Scientist: How does a small helical protein grip a surface where greasy strands meet loops offering backbone groups and scattered charges? That is the problem this site on a Salvia dirigent protein poses.

Target: MVLCNGSSLNKKATFRVYLQEILSGPNATLYEVARANITSVSPTNFGQFLVGDDFVTTTPDPNSMRLGRTQGFVAFSDLDELAIALTFTFIFTDGPYRGSSLTIAGRKLVLGKNQEIPIIGGTGGFRLAQGYTISNLVASTPISVTFMYDFFVV

Starting minibinder: RRRRDDDDDEDRERRFNSYAITINVAYILRKEYDDNDDDDDDDEDREKKLEKKAIKILMKIKKAFSKQ

Structure prediction before any mutation:
Amino acid sequence: MVLCNGSSLNKKATFRVYLQEILSGPNATLYEVARANITSVSPTNFGQFLVGDDFVTTTPDPNSMRLGRTQGFVAFSDLDELAIALTFTFIFTDGPYRGSSLTIAGRKLVLGKNQEIPIIGGTGGFRLAQGYTISNLVASTPISVTFMYDFFVV
Amino acid sequence: RRRRDDDDDEDRERRFNSYAITINVAYILRKEYDDNDDDDDDDEDREKKLEKKAIKILMKIKKAFSKQ
């Protein structure tokens, strides 16, 4: 069945969500779980590994409607550049994609704009999904980060 | 007391969140550069310059933090 290339069923979707990470304090959503011996002196944080359970909103405002959660991990995985390898599953608990999930995995440059991360699959209404996302850092404070994710599901 | 010194180093290292500081530095640097020029026309060269600057800042912060 050629539909395994992600063109079937009800798979085409283009939408934007905002990933909200809280980096410290009692409500932190992302935690370091491992580091290499060199991480503290590495110019690229090489080997820092973090696990997260972030929330997803409709606008950059963290108090806007929550669409779901994003769960997974990130690591600084490049010895020479500030680059993050990541695997995140966006679990939709509200809104038009409620009951579905999409998983992305890839690499982004911390200083880069429009970082492309492929969609490696999904569940529910996104079963067999393919496509890509575009990630942008749109807000940061010392204790919080907001990433904008554009999804191009095929 | 030896345990106090070890506890201070571990607390300082565990509380130094290099991910958070890295992302916040990156945000500030990109915002400063976006405000100052036509930044869309040579993105890779500018991103590399910003990265080098971010690394310099991060290493200064790491060095200062480890000396406290």

Colleague: It needs shape fit and polar partners together, supplied mostly by its helices 2 and 3. Every structure and binding effect here is computed, not measured. Each trial changes the template, the best binder design so far.

Scientist: What happens with Y19I, R30Q and E51M?

Colleague: The calculation strongly disfavors them, and gives no reliable pose. In the template, Y19 on helix 2 lies against target L23, L30, L50 and F76 and hydrogen-bonds to E21. Isoleucine offers neither ring nor hydroxyl, though the other changes may also matter.

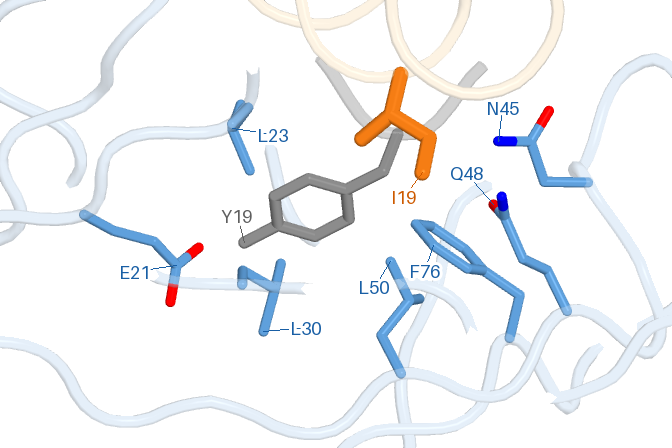
Y19I near target E21, L23 and F76, with the old side chain gray, the new orange and target residues blue. Each close-up shows one of several predicted models, with close polar atoms joined by dashes; a bond that most other predictions lack is treated as absent in the text.

Scientist: And Y27F, E47Q and M59I?

Colleague: They make a poorer predicted binder. F27 still covers the target strand from L137 to S140, and I59 still meets target P43. Q47 trades a backbone bond with target K113 for one with L111, while Y19 loses its backbone bond to target Q48. No single cause stands out.

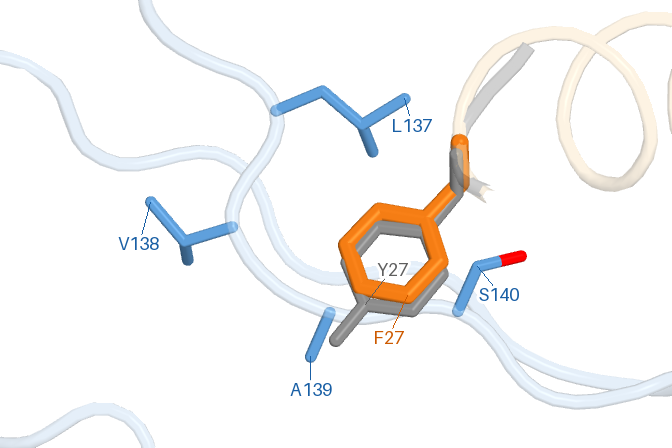
Y27F beside target L137 to S140.

Scientist: What about D39N, K48F, E51V and L58S?

Colleague: These come out far behind in the prediction, with no trustworthy placement. Positions 39 and 48 offer little contact to begin with. On helix 3, valine cannot replace E51's hydrogen bond to the target L82 backbone, and serine probably forfeits L58's packing on that leucine.

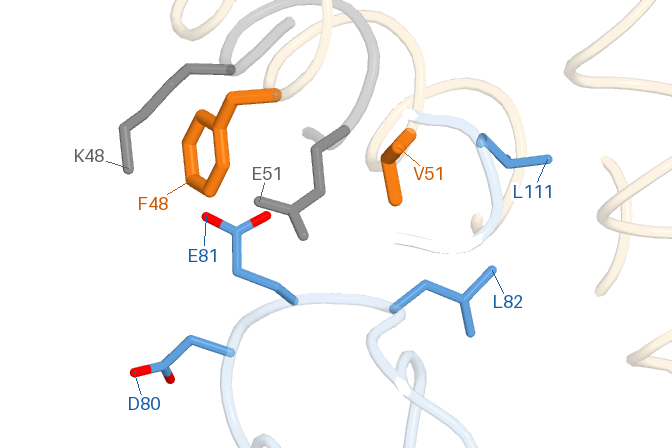
E51V and K48F near target E81 and L82.

Scientist: How do N24E, E47V and E51Q fare?

Colleague: The modelled interaction gets stronger, and this becomes the template. E51 sits near target E81, acid against acid. Neutral Q51 hydrogen-bonds to E81, keeps the L82 backbone bond and adds one to L111, so relieved repulsion is a plausible contributor. Meanwhile, position 24 swaps a bond to target S140 for packing on P142, and V47 rests on target G112 without the old K113 bond.

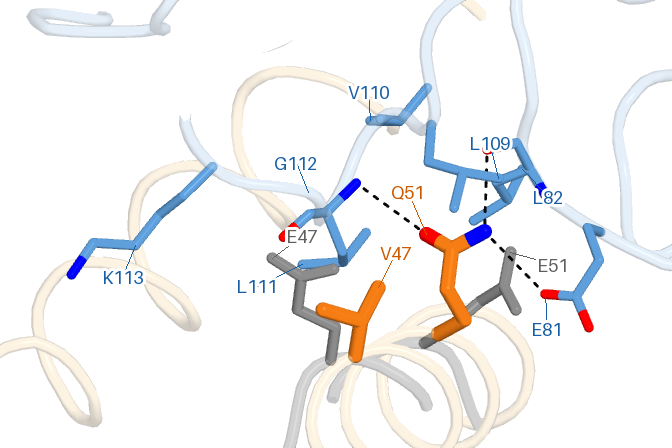
E51Q and E47V near target E81, L82, L111 and G112.

Scientist: Next, S18L, R30T, L50M and K62V?

Colleague: They are predicted to be very damaging. K62, on helix 3, hydrogen-bonds to target N45 and the backbone of T39 and S42, whereas valine only grazes S40. L18 and T30 also exchange hydrogen bonds for packing, and M50 stays on target L111. The lost lysine network is my main suspect.

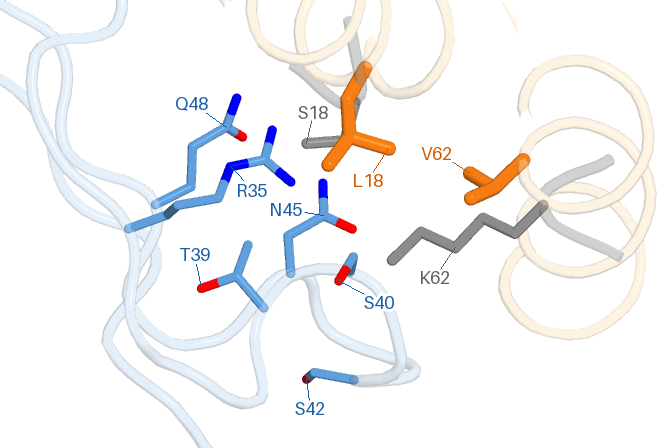
S18L and K62V near target T39, S42, N45 and Q48.

Scientist: What of F16H, N17E, L29F and Q51R?

Colleague: The result is a much poorer predicted binder, without a dependable pose. The first three positions hardly engage the target. Arginine might seem to suit target E81, but it may be too long to reproduce Q51's backbone bonds.

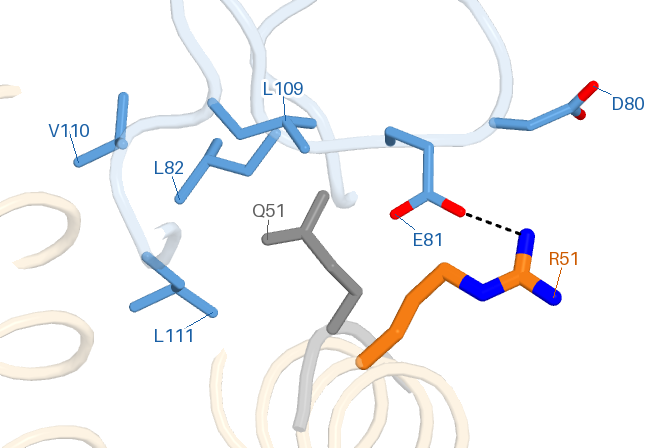
Q51R near target E81, L82 and L111.

Scientist: And N17M, I23R and D34A?

Colleague: The prediction puts them far behind and settles on no pose. N17 and D34 are peripheral, but I23 on helix 2 nestles against target L137, V145 and F147. A charge in that greasy patch would probably shed water without finding a partner.

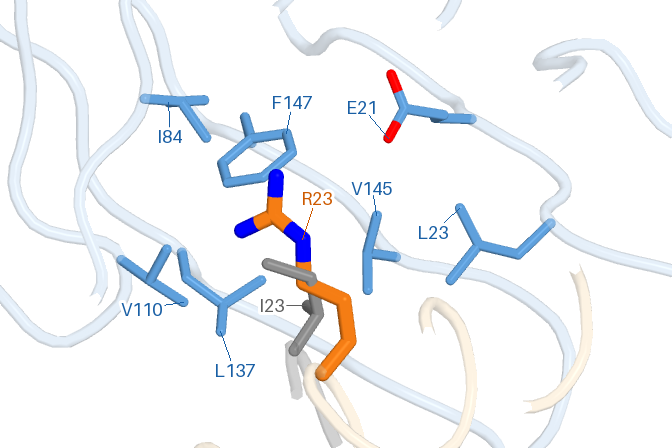
I23R near target L137, V145 and F147.

Scientist: Suppose we take N17E, R30K, V47G and K62H?

Colleague: That set is heavily disfavored by the calculation, and its placement is uncertain. Histidine may lack the reach for K62's bonds to the target loop. Glycine also removes V47's packing on target G112 and could loosen helix 3.

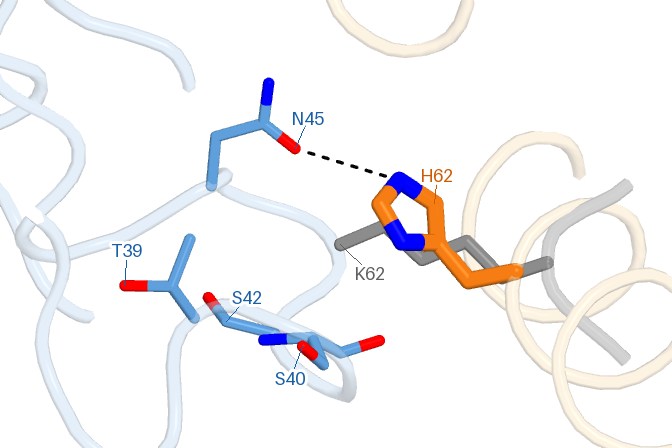
K62H near target T39, S42 and N45.

Scientist: What about F16M, S18G, D34E and D40S?

Colleague: They are predicted to be tolerated, with about no change, so the template stays. G18 gives up serine's bond to target Q48 but bonds through its backbone to N45. The other positions touch the target lightly at most, which may explain their latitude.

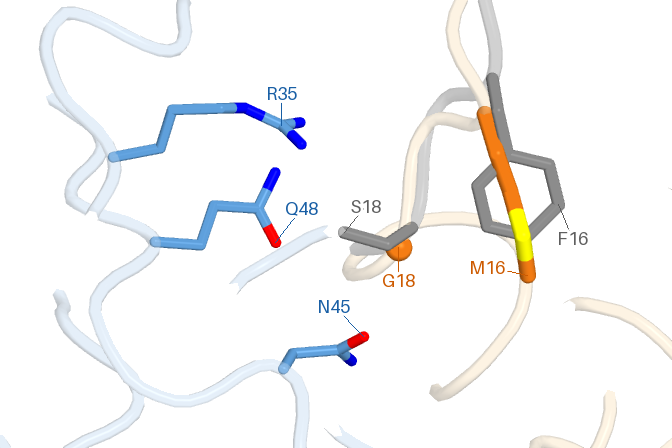
S18G and F16M near target R35, N45 and Q48.

Scientist: How about Y19F, I23V, D41Q and K62L?

Colleague: The modelled interaction gets far weaker, with no convincing pose. The hydroxyl that bonds to target E21 goes, as does K62's amine. Valine offers the hydrophobic patch less bulk, and D41's bond to target N114 is at risk. These effects cannot be separated.

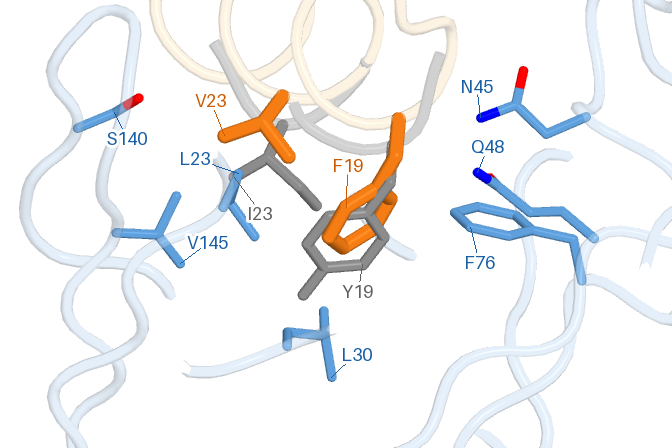
Y19F and I23V near target L23, F76 and V145.

Scientist: And F16Y, Y19F, I55L and L58V?

Colleague: This design trails far behind in the prediction. F19 keeps the hydrophobic contacts but loses the bond to target E21, suggesting that the ring alone is insufficient. However, V58 also shifts from target L82 to P43, and Q51 loses its bonds to target E81 and L111. L55 retains its packing, and Y16 stays clear.

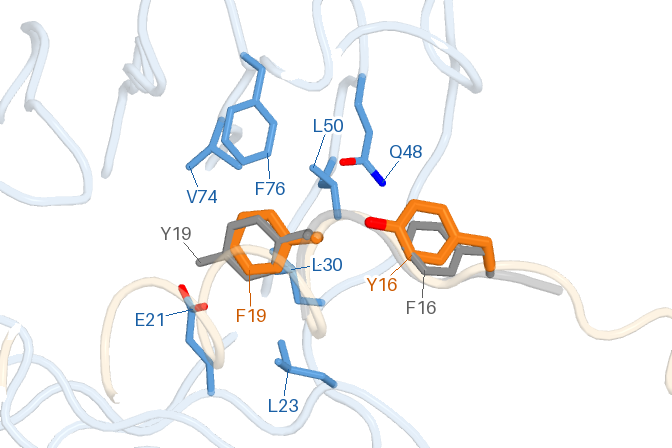
Y19F and F16Y with target E21, L30 and F76.

Scientist: What do T22W, L50M and Q51M do?

Colleague: They are predicted to be highly damaging, and no firm pose emerges. T22 on helix 2 fits against target F76 and L82 while bonding to N45, so tryptophan may be too bulky. Methionine also cannot make Q51's polar contacts.

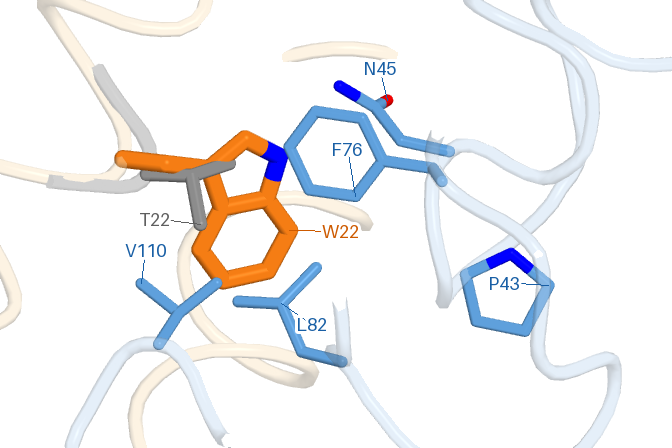
T22W near target N45, F76 and L82.

Scientist: And E24A, A26S, L29V and Q51L?

Colleague: The calculation disfavors them sharply, leaving the pose unresolved. Serine puts a hydroxyl where A26 meets hydrophobic target L111, alanine shortens the side chain on target P142, and leucine removes Q51's hydrogen bonding. Any of these could contribute.

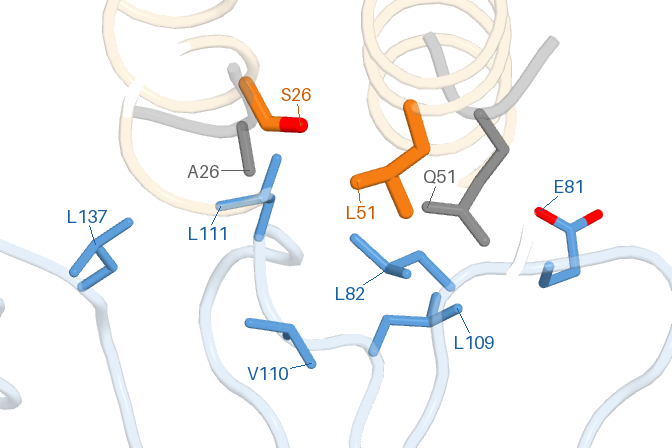
Q51L and A26S near target L82 and L111.

Scientist: What happens with S18I, I23M, Y27H and R30I?

Colleague: They give a better predicted binder, which becomes the template. On helix 2, H27 keeps the strand packing and adds hydrogen bonds to the backbone of target V138 and S140, and to the S140 side chain. I30 rests on target L111, removing a positive charge beside K113, while R46 takes over the L111 backbone bond. M23 reaches target V110 in place of L137, and I18 lies against target N45 and Q48. The credit belongs to the set, which comes out ahead even though Q51 loses its bonds to target E81 and L111.

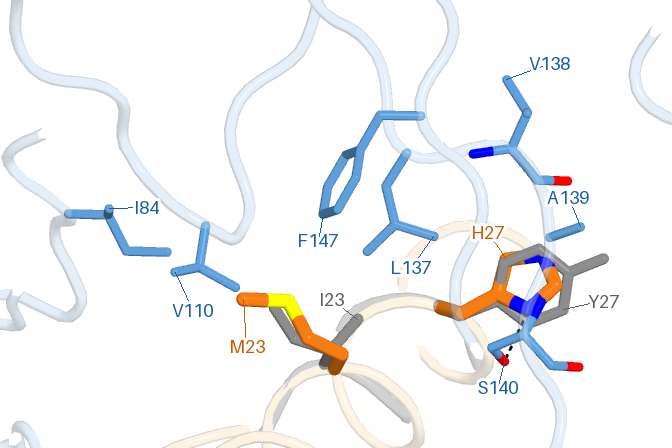
Y27H and I23M near target V110, V138, S140 and F147.

Scientist: What about H27S, L50Y and Q51I?

Colleague: The modelled interaction weakens greatly. S27 keeps a bond to target S140 but lacks the ring's packing and backbone bonds. Y50 loses touch with target L111, and I51 drops the bond to target L82. Both helices seem to lose grip.

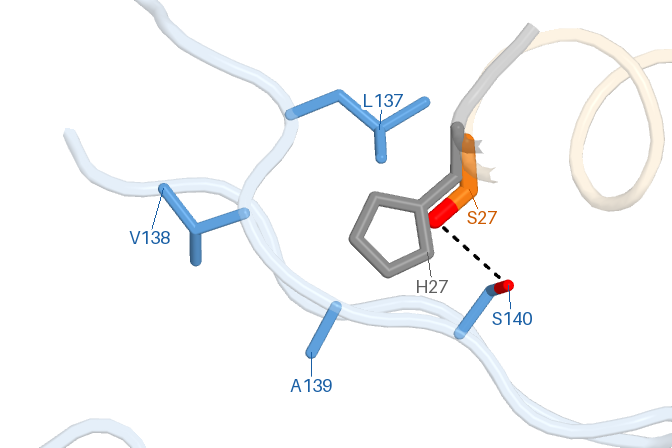
H27S beside target L137 to S140.

Scientist: And I30L, L58V and K62Y?

Colleague: They make a far poorer predicted binder. L30 still meets target L111, but the shorter V58 no longer reaches target L82. Y62 leans on target S40 with none of lysine's hydrogen bonds. Those losses are the likelier causes.

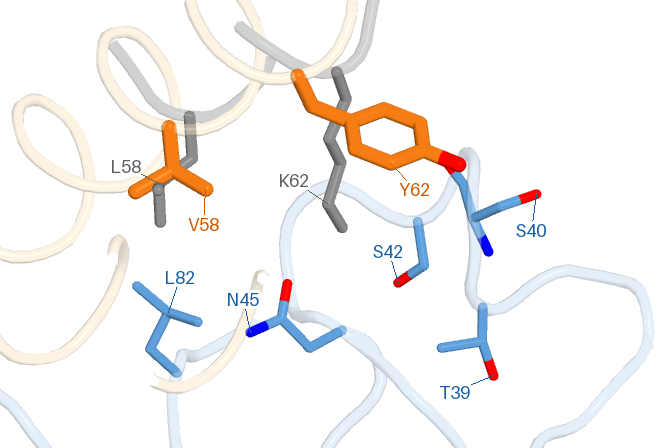
K62Y and L58V near target S40, N45 and L82.

Scientist: How do A20M, E24Y and K62Q fare?

Colleague: They fall well behind in the prediction, by a large margin. M20 and Y24 extend their packing around target P142, and Q62 keeps the bonds to target S42 and N45 but loses T39. Lysine's reach or charge may matter, though the contacts don't readily explain so large a drop.

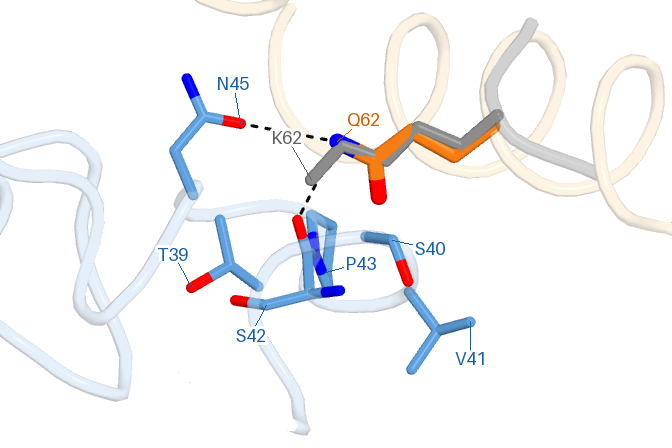
K62Q near target T39, S42 and N45.

Scientist: What of I18M, H27Y, I30R and A54R?

Colleague: The calculation is strongly against them. Y27 keeps the bond to target V138 but not those to S140, and R30 restores a positive charge. M18 shifts toward target T39 and S40. R54 bonds to the target P43 backbone, yet its bulk may disturb the fit, since A26 leaves target L111 and M23 leaves F147.

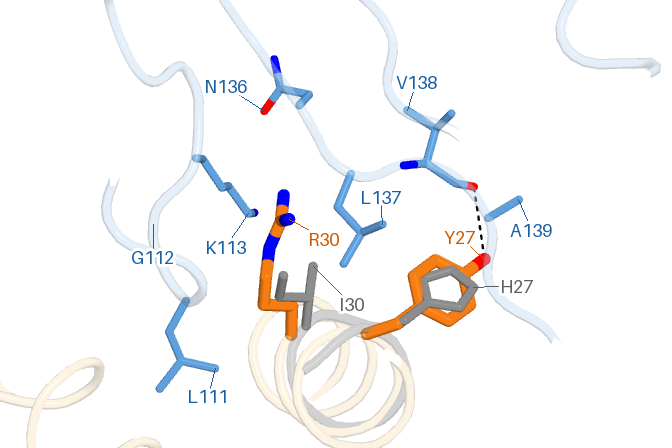
H27Y and I30R near target L111, K113 and V138.

Scientist: And D43Y, Q51L and I55M?

Colleague: The modelled interaction gets weaker. Y43 gains bonds to target Q115 and the K113 backbone, but L51 loses the bond to the target L82 backbone, and M55 loses its packing on that residue. The gains at the edge apparently don't compensate.

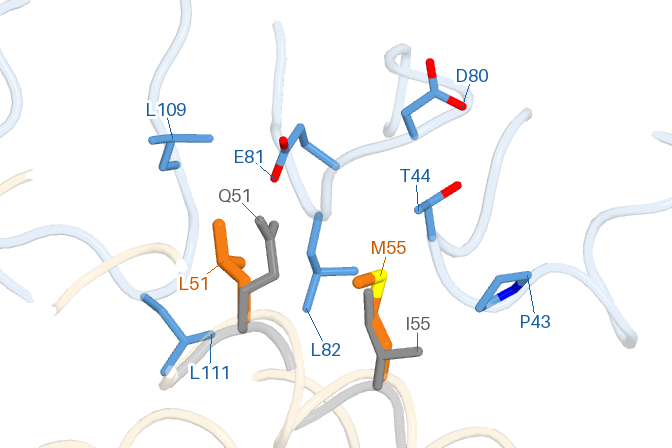
Q51L and I55M near target P43, E81 and L82.

Scientist: Which design is best overall?

Colleague: The one carrying N24E, E47V and E51Q together with S18I, I23M, Y27H and R30I. It is a better predicted binder than the start, with a confidently modelled interface.

Its sequence: RRRRDDDDDEDRERRFNIYAITMEVAHILIKEYDDNDDDDDDDEDRVKKLQKKAIKILMKIKKAFSKQ

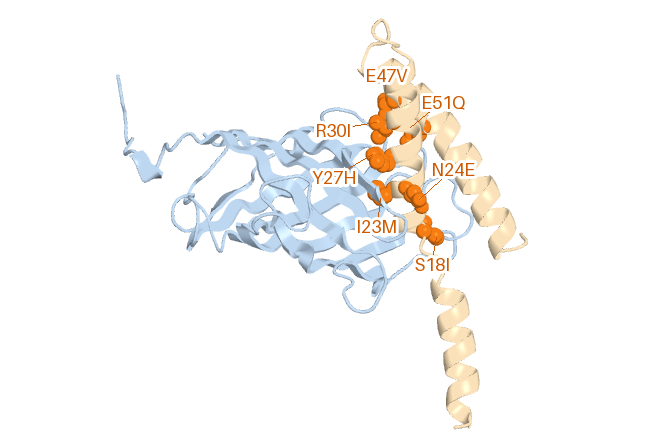
The final complex, with the target pale blue, the binder pale orange and changed side chains as orange spheres.

Scientist: So what does this target want from a binder?

Colleague: Because the changes come in groups, each preference is an inference. On helix 2, the predictions favor Y19, with its ring on the hydrophobic strands and its hydroxyl at target E21, and a compact, polar T22. Position 23 suits a sizeable hydrophobic side chain against target V145 and F147, and position 27 a ring that can hydrogen-bond along target V138 to S140.

They also favor nonpolar A26, I30, V47, L50 and A54 around target L111, with I55 and L58 on target L82. Neutral Q51 bonds to that leucine's backbone, and K62 reaches the target loop from T39 to N45.

They disfavor designs that put charge at 23, add bulk at 22 or 54, shorten 58, or replace Y19, Q51 or K62. Like charges beside target E81 and K113 also look worth avoiding, while rim positions such as 16, 34 and 40 appear to allow more freedom.